Designing a minibinder for an Asanoa DUF6883 protein

The surface covered by this binder, on a DUF6883 domain-containing protein from Asanoa, had two parts. One was a long helix whose alanines and larger nonpolar side chains were interspersed with charged residues. The other was a neighbouring patch made mostly of strands and loops.

Target sequence: MAGRRGGQGGRLIRAALRYLRKAEKRAGHHSRATAPPRSARVPGAPPETVRKFSDYIFKPGATHGKDKVFRSYGYDREHSEQLATEFTRQGNARYAAGEFTLGRADQHGQRITIPVDLVGRGDAAGRSTTVKTGWMIRPDGSITLNTPFTGFAR

Starting minibinder, 91 residues: SSEEVRRFLQEVGELIKYAAKKNGLSSVELFHVADNVLIVRLTEHITLILRDKDGESYVNVVFDVSEEEVVSLLRKMRKSLEELLEREEGQ

Predicted structure:
């Protein structure tokens, strides 16, 4: 099918060439940033994801205010592993289903935004909300959580 | 329609996979993460993100090897597709 001369085969080959030319140009332009291309890995392991909650969201004395979102749904620092596990589960599921938005790309990679359901616990049981979460696509095609909250999804 | 865009990107992805195979990559994976977004895992170190936005082609490249390695591979793949195009158009 890709070999037809009726314009469709050639059109598809030209489209693939456009993507490859742009990819070649994008890869060359990454060297103009200050970050080395080979060392732009972000650890995606569960311990680092847990620390996004324990050491950023729930950091004592933080001024970002994001902890209030999670606290209002019954979570605190001791629930960091539970939150990391659930956000990772939902993030991977929605990523595989295409339920995300492309964000900015730069020398650190391709950012995506994934809506994640935050289900209340304890006194907040029965309440839920959907939050926007920020992720990075790794070179192997997997994702890692960068920011557990960037806003509410509407 | 979004189904047409999805099929278009799938066929583009298959051509990129063909070009990769011509250049020694046997484990290329394709998967849609939206109708208009296709992930192409060329190697464990190089992934392309293809996007169609209103007929415009957008791409990002995520890699953790040297950019010279990435550019060299993409250039070889491009040349393989240029050869295919010449055969299809009788040149």
């Amino acid at each position: 099918m890709a070999g037809r001369r009726g314009g469709q085969g050639g059109r598809l080959i030209r489209a693939a060439l456009r993507y490859l030319r742009k990819a070649e140009k994008r890869a060359g332009h990454h060297s103009r940033a200050t970050a080395p291309p080979r060392s732009a890995r972000v650890p995606g392991a569960p311990p680092e994801t847990v620390r996004k909650f324990s050491d950023y969201i729930f950091k004592p004395g933080a001024t970002h205010g994001k902890d209030k979102v999670f606290r209002s749904y019954g979570y605190d620092r001791e629930h960091s592993e539970q939150l990391a596990t659930e956000f990772t589960r939902q993030g991977n599921a929605r990523y595989a289903a295409g339920e995300f938005t492309l964000g900015r790309a730069d020398q650190h990679g391709q950012r995506i935004t994934i809506p994640v359901d935050l289900v209340g616990r304890g006194d907040a049981a029965g309440r839920s909300t959907t939050v926007k979460t920020g992720w990075m696509i790794r070179p192997d095609g997997s994702i890692t959580l960068n920011t557990p909250f960037t806003g509410f999804a509407r | 329609s979004s189904e047409e865009v999805r099929r278009f990107l799938q066929e583009v992805g298959e051509l990129i996979k063909y070009a990769a195979k011509k250049n020694g990559l046997s484990s290329v994976e394709l998967f849609h993460v939206a109708d208009n977004v296709l992930i192409v895992r060329l190697t464990e170190h190089i992934t392309l993100i293809l996007r169609d936005k209103d007929g415009e082609s957008y791409v990002n490249v995520v890699f953790d090897v040297s950019e010279e390695e990435v550019v060299s591979l993409l250039r070889k793949m491009r040349k393989s597709l240029e050869e295919l195009l010449e055969r299809e158009e009788g040149q």

All structures were computed, and the effect of each swap was judged from the predicted interface rather than measured.

At the start, the binder's two helices lay along the target helix, covering L12, I13, A16, L17 and L20, while binder R75 and R78 formed salt bridges with target E24. The binder's four strands met the same helix around Y19 and A23 and reached across to target Y95, F100, L102 and P139. Each candidate was made from the template, meaning the best design so far, and compared with it.

1. The binder bearing R51→K was predicted to stick to the target about as well as the template. In the binder's third strand, R51 had rested against target L102 and made a backbone hydrogen bond to Y19. Lysine kept the positive charge and that bond but left L102, and binder V33 lost touch with target Y95. Neither loss seemed important, and the template stayed as it was.

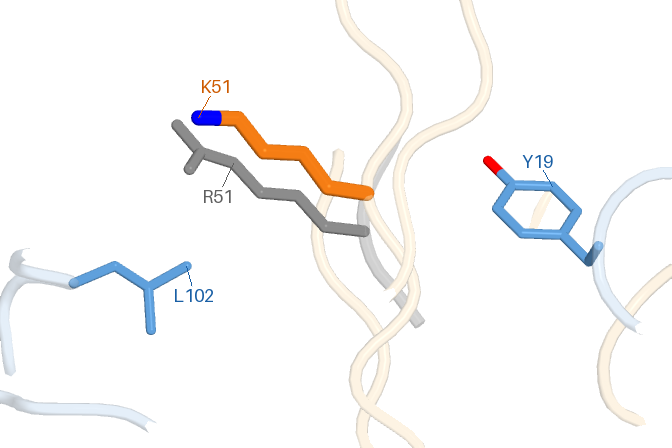
R51→K near target Y19 and L102, with the old side chain in gray, the new one in orange and target residues in blue. In every panel, a dashed line is a polar contact in that particular model; some don't hold up in repeat predictions, and the text doesn't count them.

2. S57→H probably made no difference to modelled binding. Serine, in the fourth strand, had touched target Y19 and bonded to K22 through its own backbone. Histidine kept both contacts and reached far enough to hydrogen-bond with target R18. Elsewhere, binder I49 met target Q110, while binder L81 parted from target L20. The new bond may merely have replaced one with water, and serine stayed.

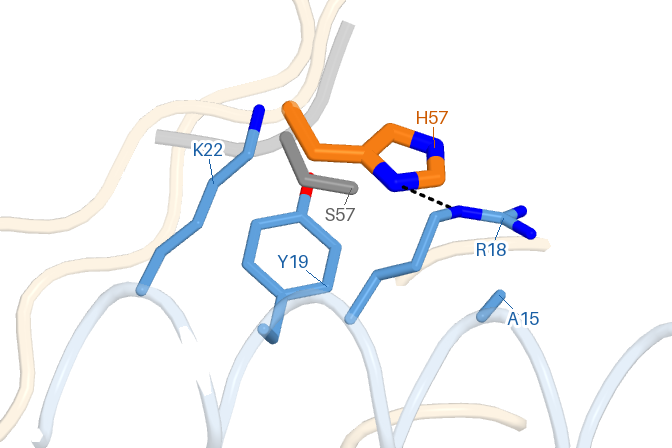
S57→H beside target A15, R18, Y19 and K22.

3. Next came R51→N, and predicted affinity was maintained. Asparagine, though short and neutral, preserved both the contact with target L102 and the backbone bond to Y19. Since arginine, lysine and asparagine fared alike, this strand position apparently needed neither length nor charge, as would suit a bond made by the main chain. The swap was not kept.

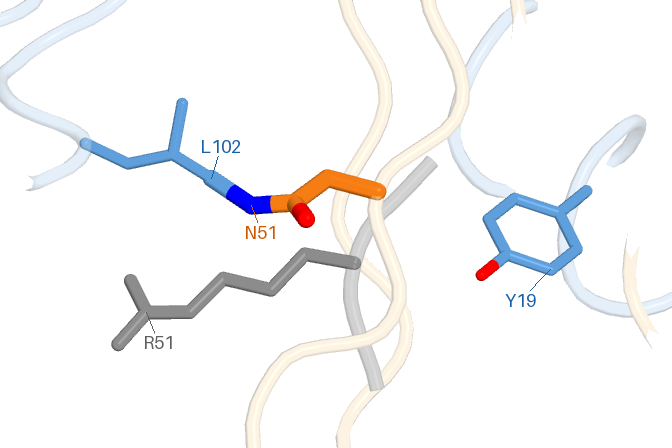
R51→N with target Y19 and L102.

4. The candidate carrying V71→K was expected to hold the target about as well as the template. Valine, in the second helix, had sat against target E24 and A27. Lysine touched only E24, and binder L81 again lost target L20. Opposite charges side by side can look promising, but no salt bridge appeared between the lysine and E24. Valine remained.

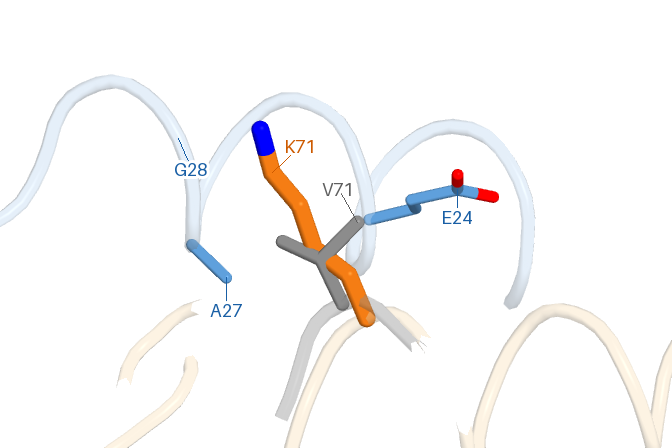
V71→K facing target E24, A27 and G28.

5. I46→W probably left computed binding unchanged. Isoleucine, in the third strand, had only grazed target P139. With tryptophan there, the two residues formed a hydrogen bond between their backbones, but the large ring found no steady partner. Binder V70 and L81 also drew away from target A27 and L20, respectively. Gain and loss may have cancelled, and the template stood.

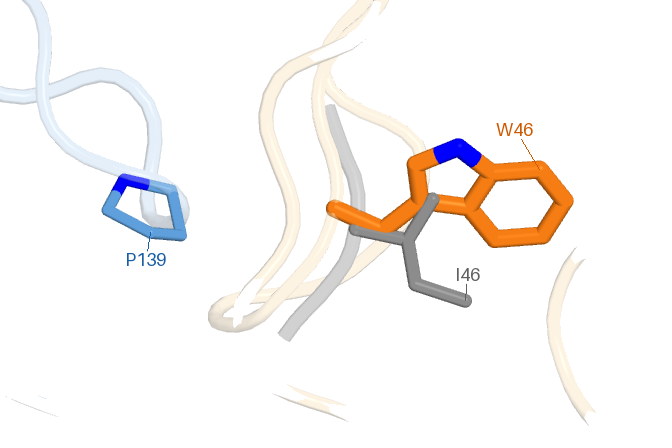
I46→W next to target P139.

6. With G90→D, predicted affinity held steady. This position lay in the loop at the binder's C-terminal end, where neither glycine nor aspartate made lasting contact with the target. The added negative charge presumably had no partner close enough to matter, even on a target rich in arginine. Glycine was retained.

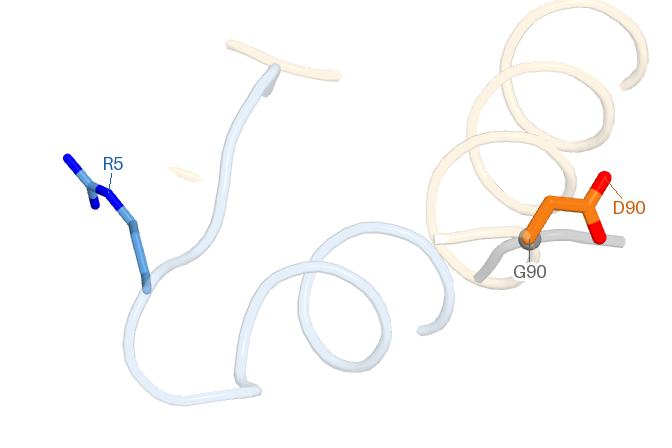
G90→D shown with target R5.

7. The binder bearing F8→Y was modelled as sticking about as well as the template. In the first helix, either ring lay over target L12 and A15, and tyrosine's hydroxyl gained no hydrogen bond to the target. Farther off, binder V71 lost target A27 and binder L81 lost target L20. The shared aromatic ring seemed sufficient for this nonpolar spot, and phenylalanine stayed.

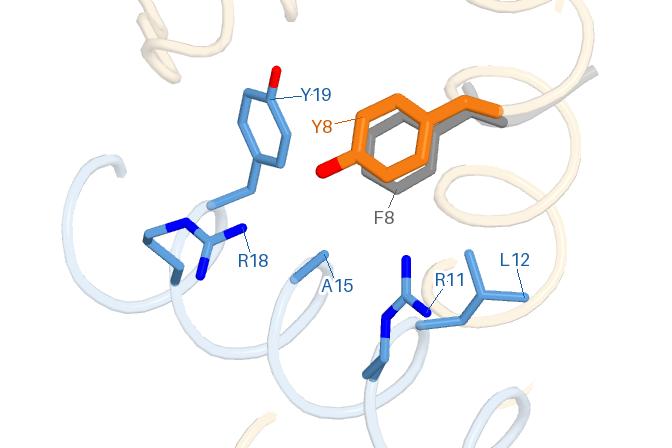
F8→Y among target R11, L12, A15, R18 and Y19.

8. L81→I probably had no effect on predicted binding. From the second helix, leucine had spanned target A16, L17 and L20, whereas isoleucine, which branches closer to the backbone, reached only L17. Binder V12 and S57 picked up target A15 and R18, respectively, and binder V71 lost target E24. Small adjustments along the helix may have absorbed the change in shape. The swap was dropped.

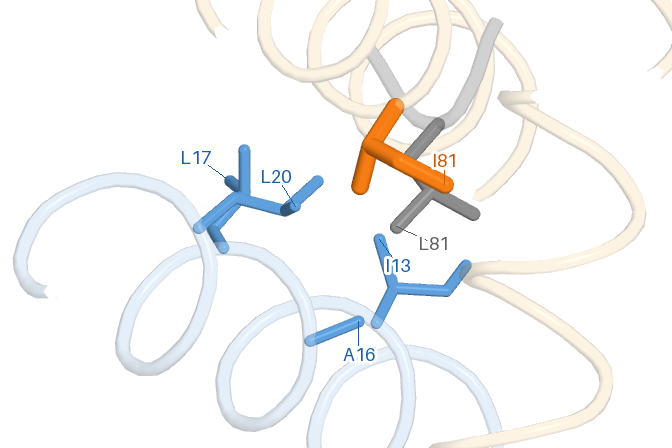
L81→I opposite target I13, A16, L17 and L20.

9. Next was V33→W, and predicted affinity improved greatly. Valine, in the first strand, had touched target Y95 and F100 and shared a backbone hydrogen bond with G98. Tryptophan lay instead among target H108, G109, I137, R138 and P139, and the binder shifted its position on the target. Binder F31 now met target A105 and D106, and binder V37 met P139. In exchange, binder T47 gave up its bond to the P139 backbone, and binder V62 left R138 and P139. A broad, flat indole can cover a proline ring and the exposed backbone of a glycine, so it plausibly filled a site that valine could not span. The single swap earned the gain, although the ring's own contribution could not be separated from that of the shift. This candidate became the template.

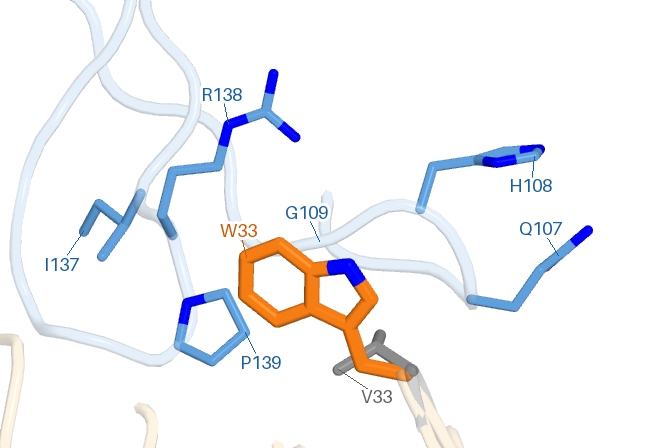
V33→W, with the old binder laid onto the new pose, amid target Q107, H108, G109, I137, R138 and P139.

10. The binder bearing N60→Q was predicted to stick to the target better than the new template. Asparagine, in the fourth strand, had made only glancing contact with target R26, Y95, I137 and G141. Glutamine hydrogen-bonded to the backbone of target R138 and P139, the same stretch that binder W33 covered. Both side chains end in an amide, so the likely difference was reach: one extra methylene brought the group within bonding distance. The swap was carried forward, giving a template with both W33 and Q60.

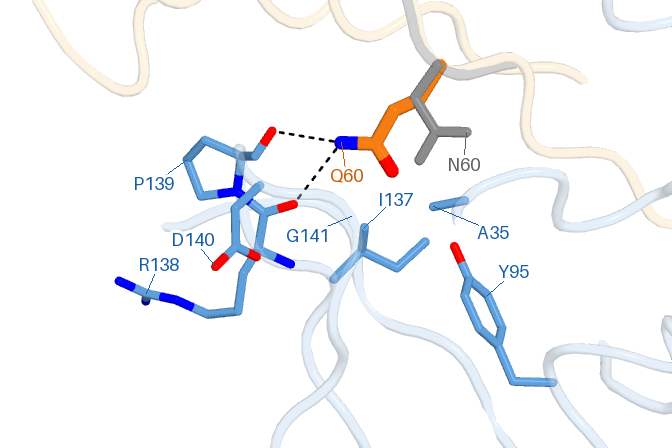
N60→Q with target residues including Y95, I137, R138, P139 and G141.

11. R41→Q probably made no difference to computed binding. In the template, this second-strand arginine hydrogen-bonded to target Q110 and the backbone of G103. Glutamine lost those bonds and merely brushed G103 and A105. The contacts did not explain why the loss cost so little, a reminder that seeing a hydrogen bond does not establish its worth. Arginine stayed.

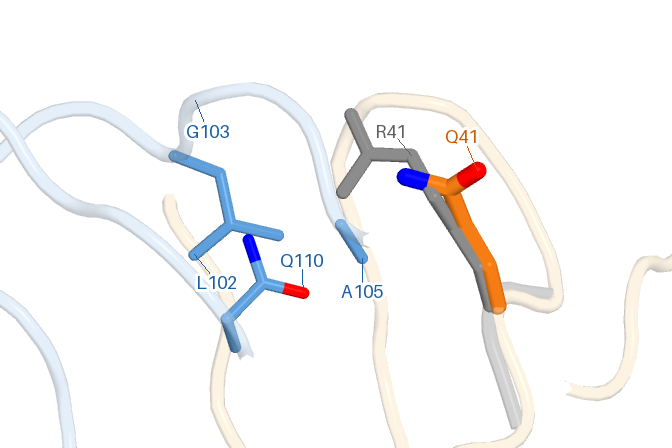
R41→Q near target L102, G103, A105 and Q110.

12. S57→H came up again, now alongside W33 and Q60, and predicted affinity was maintained. As before, histidine added contact and a hydrogen bond with target R18 while preserving serine's interactions with Y19 and K22. This time no other contacts changed, which strengthened the inference that reaching R18 offered little net benefit. The template kept serine.

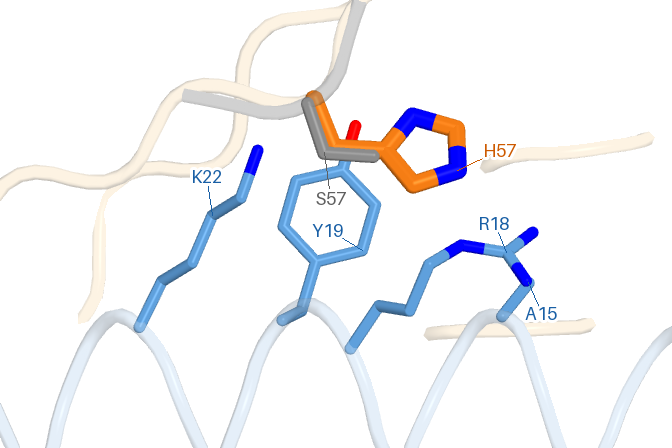
S57→H with target A15, R18, Y19 and K22 around it.

13. The candidate with L48→I was expected to bind about as well as the template. Leucine, in the third strand, had only skimmed target L20 and A23, while isoleucine settled against A23. Alanine offers just a methyl group, so the closer fit probably buried little extra nonpolar surface. The swap was not adopted.

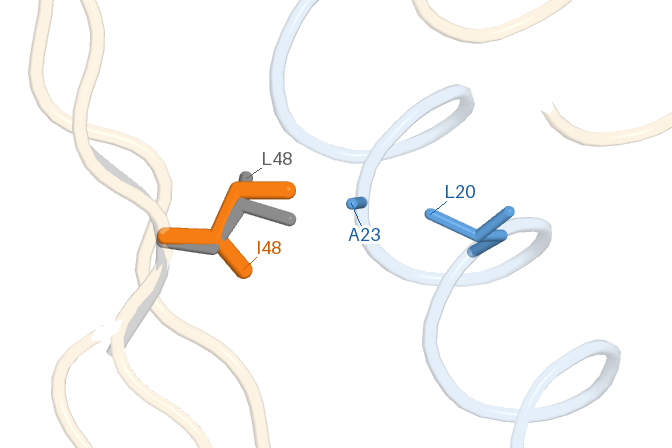
L48→I beside target L20 and A23.

14. L85→N probably left modelled binding where it was. Late in the second helix, leucine had covered target G10, I13 and R14. Asparagine touched I13 and L17, and binder R78 gained contact with target L20. Replacing a deeply buried leucine with an amide is usually costly, so the tolerance suggested a partly exposed position. Leucine remained.

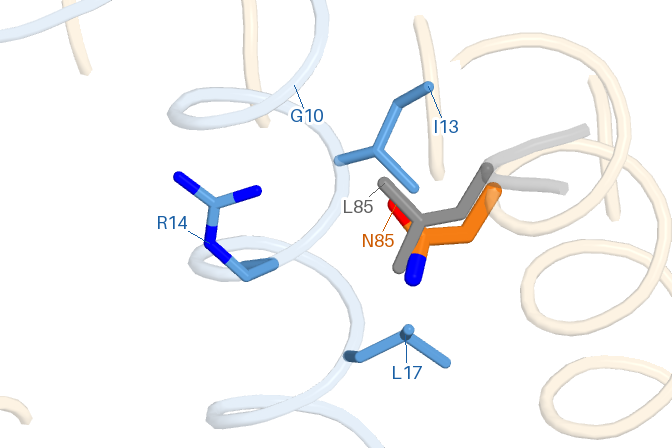
L85→N facing target G10, I13, R14 and L17.

15. With D52→L, predicted affinity stayed level. Aspartate and leucine alike made only marginal contact with target Y19 from the third strand, and binder D64 lost its contact with target L102. Trading a charge for a nonpolar group tends to help when that group becomes buried, which apparently did not happen at this interface. The template was unchanged.

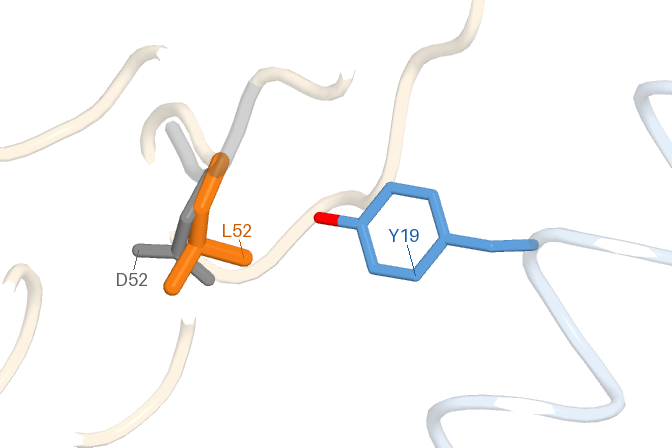
D52→L near target Y19.

16. The binder bearing E89→D was predicted to hold on about as well as the template. At the end of the second helix, both acids formed a salt bridge with target R14. That long, flexible arginine could presumably accommodate the shorter partner. Glutamate was retained.

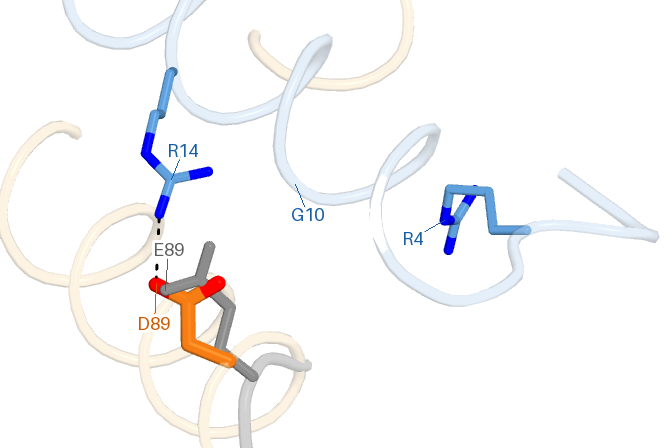
E89→D with target R4, G10 and R14.

The best design overall was candidate 10, carrying V33→W + N60→Q. It was predicted to bind far better than the starting design, and its interface was modelled with confidence.

Final sequence: SSEEVRRFLQEVGELIKYAAKKNGLSSVELFHWADNVLIVRLTEHITLILRDKDGESYVQVVFDVSEEEVVSLLRKMRKSLEELLEREEGQ

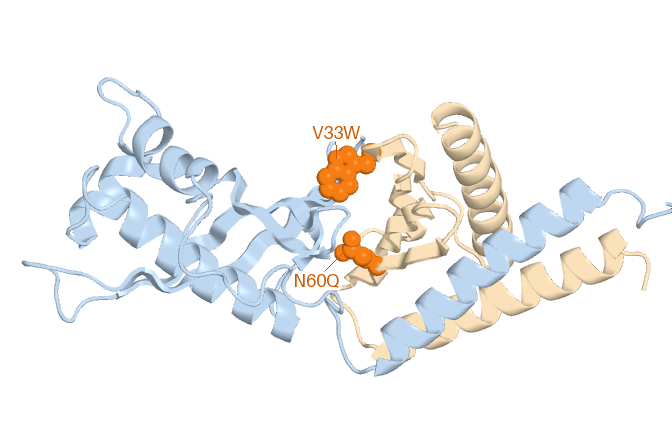
The whole final complex, with the target in pale blue, the binder in pale orange and the side chains that differ from the start as orange spheres.

Above all, the predictions favored a close fit to the target's strand-and-loop patch. That meant a large aromatic side chain, tryptophan, at binder position 33, lying against target H108, G109 and I137 through P139. It also meant an amide with glutamine's reach at position 60, bonding to the backbone of target R138 and P139. Returning to the smaller valine or asparagine would be expected to give up those gains, though glutamine was tried only with W33 present.

Along the target helix, the favored design kept an aromatic ring at binder position 8 and nonpolar side chains at V12, L15, I16, L74, M77 and L81. Complementary charges accompanied them: binder R75 and R78 paired with target E24, binder E82 with target R21, and binder E89 with target R14. Most of these positions were never varied, so their roles were inferred from contacts alone.

No swap was predicted to be clearly harmful, so the things to avoid were changes that bought nothing: charges without a partner at binder positions 71 and 90, nonpolar bulk with little to rest against at 46 and 52, and an extra hydrogen bond to the flexible side chain of target R18. The predictions rewarded added size where it brought a side chain snugly against the target around P139.